# Fitting a nanobody to a bacterial short-chain dehydrogenase

A helical methionine, flanked by others of its kind, marks the site on this bacterial short-chain dehydrogenase where the starting nanobody sits. All structures and binding outcomes here are computed predictions, not measurements.

Target: MEVNFFGVLNVTQAVLPQFRKQGSGHLIQVTSMGGVMVFPNLGGYHASKWAVEGLTESLVQEVSKFGIKVTLVEPGGYETDWAGASAVHAAPLPQYDFIRQDMMAMAERMPANFVGNPAATGPAILKLVDAPEPPLRLLLGVAPTLMIGDIYAKRLQTWKDWEHVTIAATGK

Starting nanobody: QVQLQESGGGLVQAGGSLRLSCAASGNIDNIFFMGWYRQAPGKEREFVAGIFRLGTIYADSVKGRFTISRDNAKNTVYLQMNSLKPEDTAVYYCAAMDYDRYRGYWGQGTQVTVSS

In silico complex, binder last:
Amino acid sequence: MEVNFFGVLNVTQAVLPQFRKQGSGHLIQVTSMGGVMVFPNLGGYHASKWAVEGLTESLVQEVSKFGIKVTLVEPGGYETDWAGASAVHAAPLPQYDFIRQDMMAMAERMPANFVGNPAATGPAILKLVDAPEPPLRLLLGVAPTLMIGDIYAKRLQTWKDWEHVTIAATGK
Amino acid sequence: QVQLQESGGGLVQAGGSLRLSCAASGNIDNIFFMGWYRQAPGKEREFVAGIFRLGTIYADSVKGRFTISRDNAKNTVYLQMNSLKPEDTAVYYCAAMDYDRYRGYWGQGTQVTVSS
């Protein structure tokens, strides 16, 4: 985590003065779908990717008035999404062993275009660079598109379902 | 626990059609994916088609011939198989994934045999 997160921070801080002087620039941070959702046994990997997501989103609010564009590119289906950052593995728990056998085995047998095709990344980045108004976040691949939509819809519904408790915690 | 019950398999001539059904029961509120895999004799189990809340995916070998659909009221997923070929002969397994519990579930399988 430390090398990836602070490495991104250091490079960002080095280029921003020049971008501000130019009144232009496009900061593209490559994270993963693992920066906006999680899989089991990959906690260190996800923590690093989520930190870059938070850092970058905070940064865009600070630099956009200088004409600096910022995009988080979030590919899916790459080995790093499944294998975990820096070979760190969670302690084994018996109830999680079948998750690796069943759910991962199902995902591995899906078509390559579902889990991500690295060859398609270049063309997507070119479209991003050429866009006059690039997005803050760009998902790459069918799998993250379908999974992120469902996961975040469920997250929003949970907040809605518990809204009464949340509001009551204001007091009075 | 999620339980999957397949039905609709059988013998059909090449060029014909079959419709498979998979009914889900149990703790199904957190199922985000349901789909079909198949296994021919002597081969590994392979993906056929799947349905998420927001879309569907198909193996290249069945695209245009097979259609997956879902009836949320019955918690049932269907696989409409048209223009069947002998190479579609396999045991077809229903599958489901629960992201929040990190669980995958398989059905017992239903045989599809396509004769020439």

Numbering is sequential along each chain. That methionine, target Met106, meets binder Tyr37, Ala95, Met97 and Trp106. Each variant is built on and compared with the working design, the best so far.

## F33R

Does the F33R variant hold the target more tightly? Seemingly not; its predicted grip loosens greatly.

Binder Phe33 in CDR1 rests against target Met110. Arginine probably puts a charge where a nonpolar surface belongs, although the variant cannot be placed reliably. Phe33 stays.

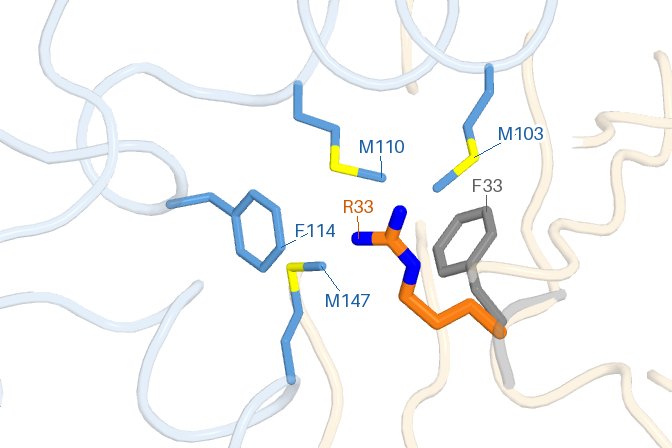
F33R overlaid on the earlier pose, old side chain gray and new orange, with target Met103, Met110, Phe114 and Met147 blue. Each close-up shows one of several predicted models, with close polar atoms joined by dashes; some don't hold up in repeat predictions, and the text doesn't count them.

## N30D, F52Y and R103Y

Which way does affinity move with N30D, F52Y and R103Y? Nowhere much, by prediction, so none is kept.

Binder Asp30 turns a hydrogen bond with target Lys154 into a salt bridge. Tyr52 retains target Phe114 and Leu146 and adds Val142, while Tyr103 settles against target Ile99. Binder Tyr99, however, loses its contact with target Met37 and its hydrogen bond to Val38, perhaps cancelling the gains.

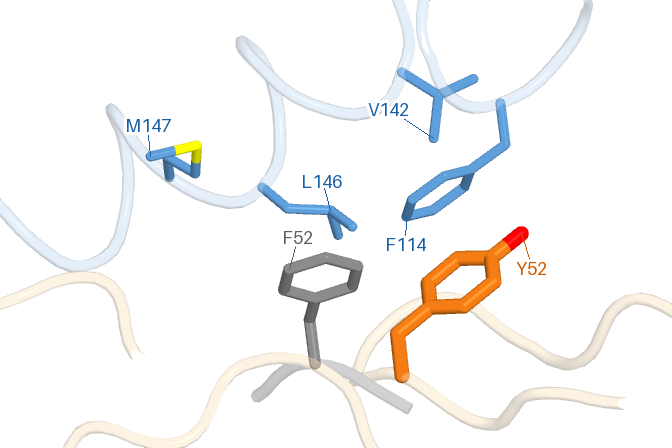
F52Y beside target Phe114, Val142, Leu146 and Met147.

## I57Y and A95L

Do I57Y and A95L make the binder stickier? No, it is predicted to be far less sticky.

Binder Ile57 lies against target Met110 and Phe114, and Ala95 against target Met106. Both replacements add bulk and may crowd these spots, but no dependable structure shows it. Both are dropped.

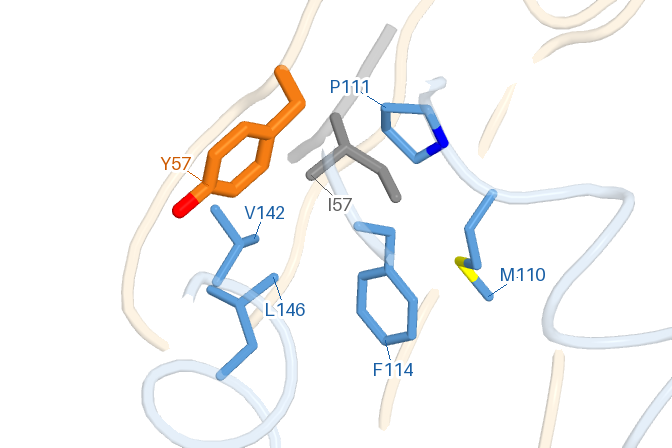
I57Y near target Met110, Pro111 and Phe114.

## R53G and M97V

Does binding get worse or better with R53G and M97V? Worse, the model suggests.

Glycine cannot make binder Arg53's salt bridge to target Asp150, and valine lacks the reach of Met97 toward target Met103 and Met106. Either loss could matter; the variant's placement is uncertain, and it is discarded.

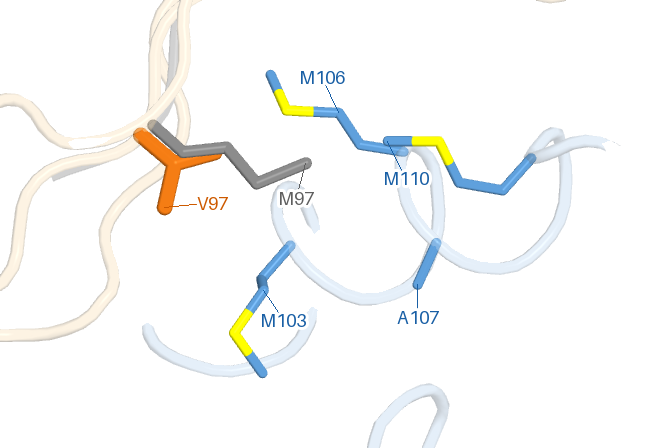
M97V with target Met103, Met106, Ala107 and Met110.

## I57T, M97L and Y102F

Does the I57T, M97L and Y102F variant lose or gain affinity? It loses predicted affinity and is set aside.

Threonine offers target Met110 and Phe114 less nonpolar surface, leucine presents a branched shape to target Met103 and Met106, and phenylalanine removes the hydroxyl from the ring against target Pro40. Without a trustworthy pose, these remain only possible causes.

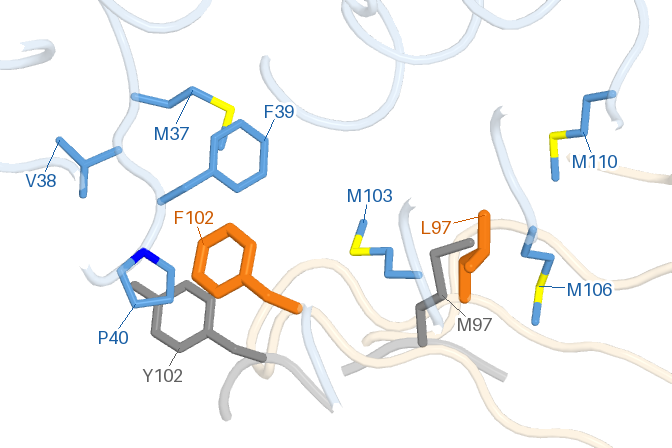
Y102F and M97L near target Pro40, Met103 and Met106.

## D100L

Is binding worse or better with D100L? Better, as computed, and the replacement is kept.

Binder Asp100 in CDR3 only grazes target Lys154, and leucine finds no lasting partner. Elsewhere, binder Phe47, Arg53 and Ile57 gain contacts with target Arg109, Ala153 and Pro111 respectively, while Asn30 loses its hydrogen bond to target Lys154. The benefit seems indirect.

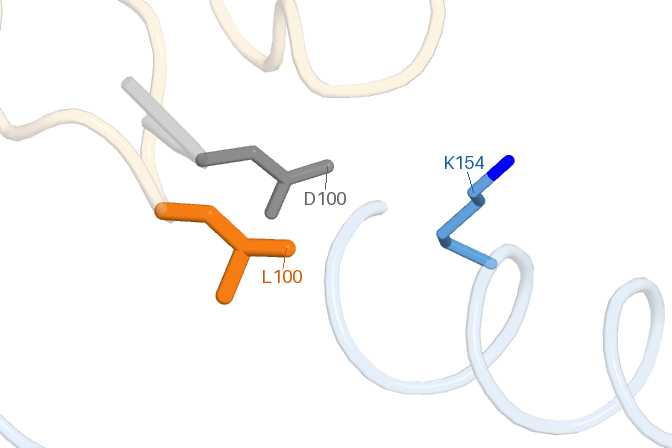
D100L beside target Lys154.

## L100D, R103M and Y105W

Does the L100D, R103M and Y105W variant hold on more tightly? Seemingly yes; its predicted grip improves, and it becomes the working design.

The restored binder Asp100 now forms a salt bridge with target Lys154. Binder Met103 only brushes target Ile99, where arginine had packed, and Trp105, like the tyrosine before it, skims target Met106. In CDR2, Leu54 gains target Leu146, and the Tyr58 backbone bonds to target Asn113. Since L100D merely undoes the previous step, the advantage over the start lies with R103M, Y105W or both.

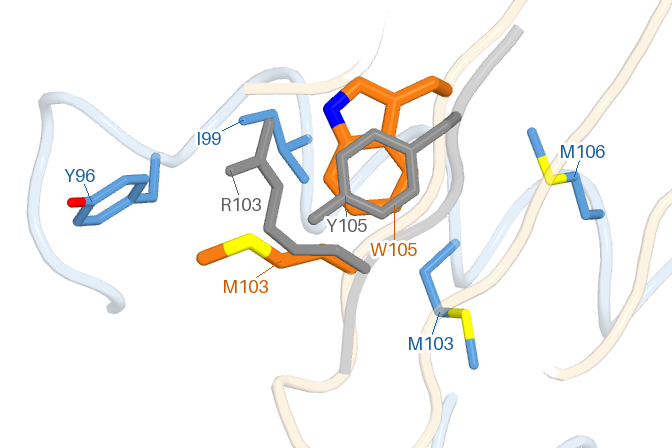
R103M and Y105W with target Tyr96, Ile99, Met103 and Met106.

## F33L and Y102V

Which way does affinity move with F33L and Y102V? Sharply downward, by prediction.

Binder Leu33 hardly reaches target Met110, which phenylalanine covered. Val102 keeps target Pro40 and Met103 but gives up Phe39. Smaller side chains apparently cannot fill in for these broad rings, so both aromatics stay.

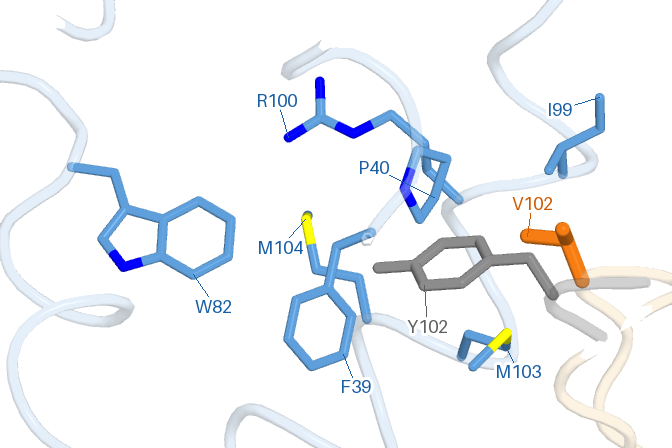
Y102V near target Phe39, Pro40 and Met103.

## F32I, F52W and M103I

Do F32I, F52W and M103I make the binder stickier? No, much less sticky in the model, and none is retained.

Binder Phe32 meets target Trp82, Met103 and Met147, whereas isoleucine merely grazes Asp150. Trp52 keeps target Phe114 and Leu146 and adds Met147, and binder position 103 remains peripheral. Losing the Phe32 ring is a plausible cause, though it is not isolated.

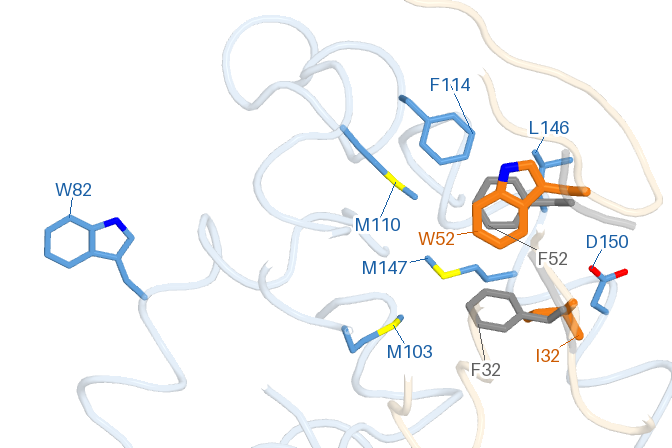
F52W and F32I among target Trp82, Phe114, Leu146 and Met147.

## Y58K

Does binding get worse or better with Y58K? Most likely neither; the prediction is about the same.

Binder position 58 hydrogen-bonds to target Asn113 through its backbone, which lysine supplies just as tyrosine does. The working design is unchanged.

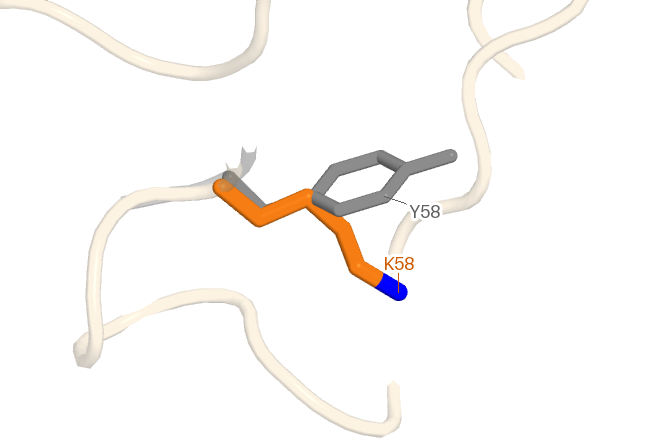
Y58K, with no target residue close enough to draw.

## Y58V and A96L

Does the Y58V and A96L variant lose or gain affinity? It gains predicted affinity, and both replacements carry forward.

Binder Val58 preserves the backbone bond to target Asn113, and Leu96, like alanine, only skims target Met106. Binder Phe32 and Tyr99 even lose packing against target Met103 and Val38 respectively. The contacts do not explain this gain.

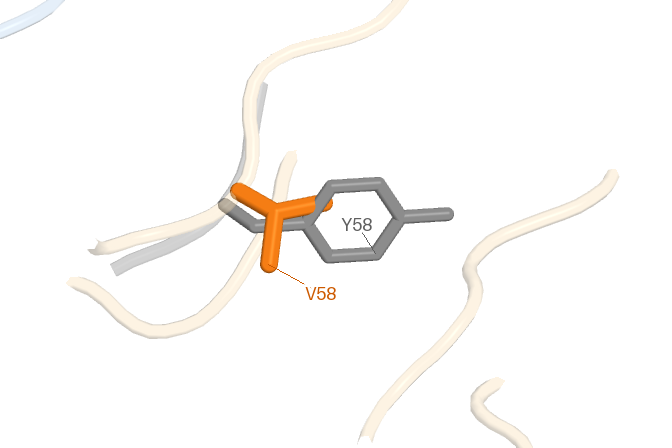
Y58V, with no target residue within drawing range.

## L96I, D100E and Y102W

Is binding worse or better with L96I, D100E and Y102W? Worse, as computed, so all are dropped.

The longer binder Glu100 touches target Lys154 without aspartate's salt bridge. Trp102 trades target Arg100 for Phe39, and Ile96 stays marginal. Binder Val58 and Asp60 also lose their hydrogen bonds to target Asn113, so weakened polar anchoring may be responsible.

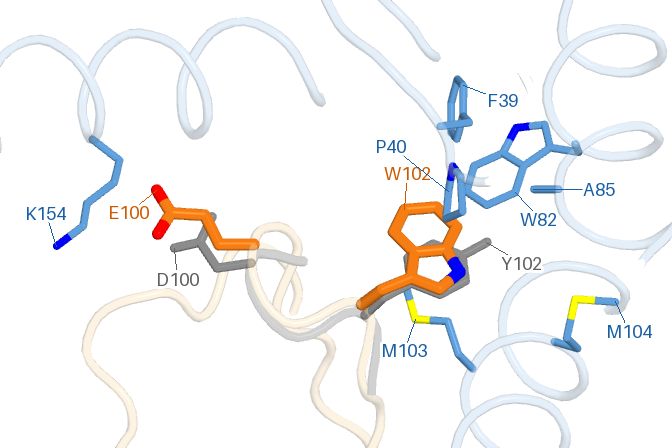
Y102W and D100E with target Phe39, Pro40, Met103 and Lys154.

## T56G and I57M

Does the T56G and I57M variant hold on more tightly? Seemingly not; its modelled grip is far looser.

Binder Met57 meets target Asn113 and Phe114 as isoleucine does, and position 56 still makes only glancing contact, but Val58 loses its bond to target Asn113. Replacing two beta-branched residues with flexible ones may unsettle CDR2. Neither is kept.

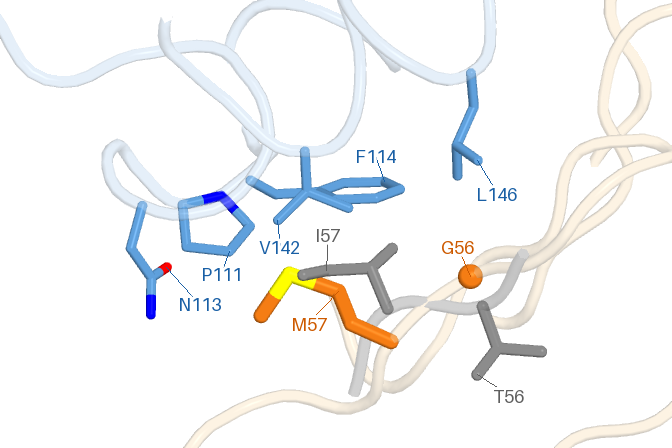
I57M and T56G near target Asn113, Phe114 and Leu146.

## F32L and G104A

Which way does affinity move with F32L and G104A? Downward, by prediction, and the working design stands.

Binder Leu32 retains target Met147, while Ala104 presses on target Asp102, Met103 and Met106, which glycine only brushed. Binder Asp100 loses its salt bridge, and Tyr102 loses target Met103. The added methyl may displace CDR3, though F32L could also contribute.

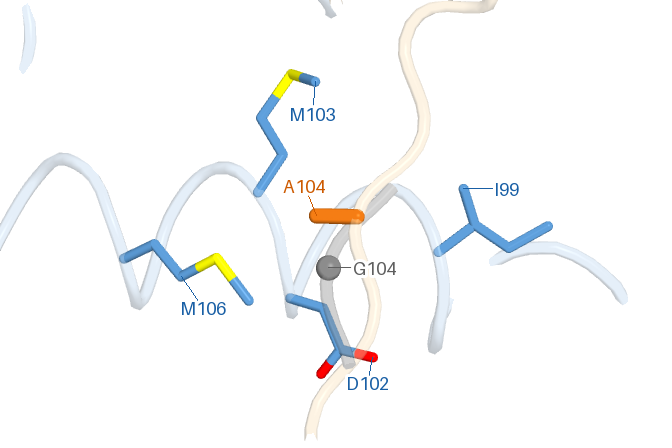
G104A against target Ile99, Asp102, Met103 and Met106.

## F32N, F33M and D100Y

Do F32N, F33M and D100Y make the binder stickier? No, it is expected to be far less sticky.

The binder gives up its rings against target Met147 and Met110, along with the charge that pairs with target Lys154. Any of these might hurt, and no reliable pose emerges. The variant is discarded.

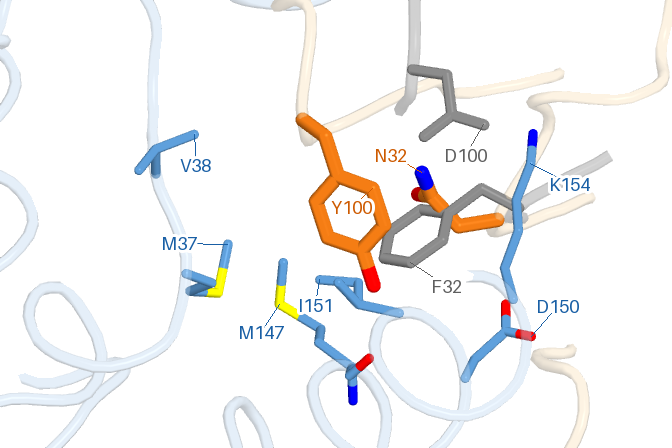
D100Y and F32N overlaid on the earlier pose, near target Met147, Asp150 and Lys154.

## G104Y

Does binding get worse or better with G104Y? Worse, the model suggests, so glycine stays.

Binder Tyr104 lies against target Asp102, Met103 and Met106, but binder Met97 loses both methionines and Tyr102 loses target Met103. As with alanine, a side chain here seems to win contacts at its neighbours' expense.

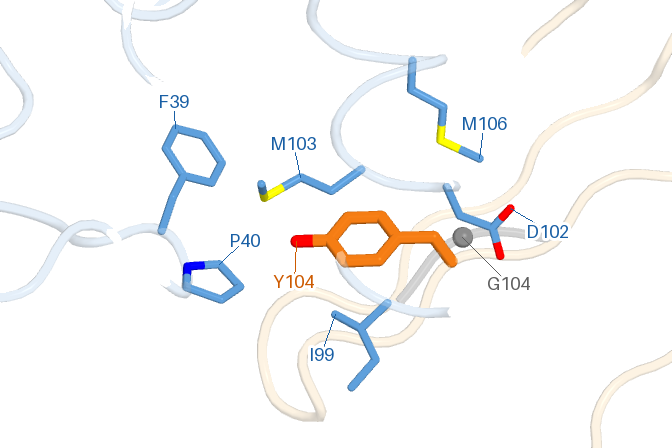
G104Y near target Asp102, Met103 and Met106.

## What this target wants

The best design overall carries Y58V, A96L, R103M and Y105W. It is predicted to bind far better than the start, with moderate confidence in its interface.

Final nanobody: QVQLQESGGGLVQAGGSLRLSCAASGNIDNIFFMGWYRQAPGKEREFVAGIFRLGTIVADSVKGRFTISRDNAKNTVYLQMNSLKPEDTAVYYCALMDYDRYMGWWGQGTQVTVSS

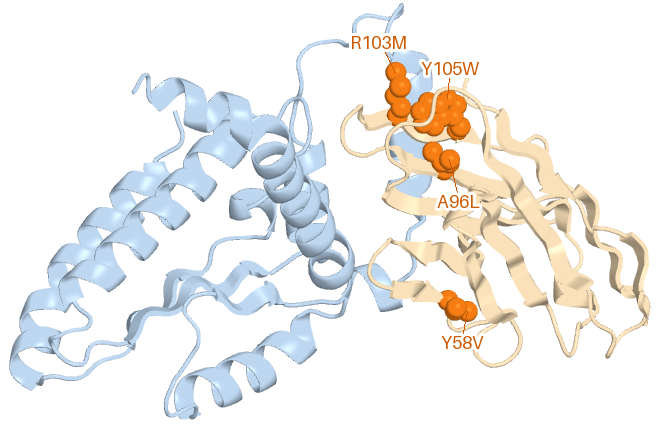
The final complex, target pale blue and binder pale orange, with side chains changed from the start as orange spheres.

The predictions favor broad nonpolar cover for the target's methionines: binder Phe32 on Met147, Phe33 and Phe47 on Met110, and Tyr37, Ala95, Met97 and Trp106 around Met106. They also favor keeping binder Phe52 and Ile57 against target Phe114, and Tyr102 against target Pro40.

The favored polar anchors pair binder Arg53 with target Asp150, Asp100 with target Lys154, and Asp60 and the backbone at 58 with target Asn113. Asp100 is not always essential, since leucine improves on it before its salt bridge appears.

Predicted gains come from replacing side chains at the margins of the interface. The clearest things to avoid are arginine at binder position 33 and bulk at 104. Combined replacements also caution against removing the rings at 32, 33 and 102 or disturbing Ile57 and Met97.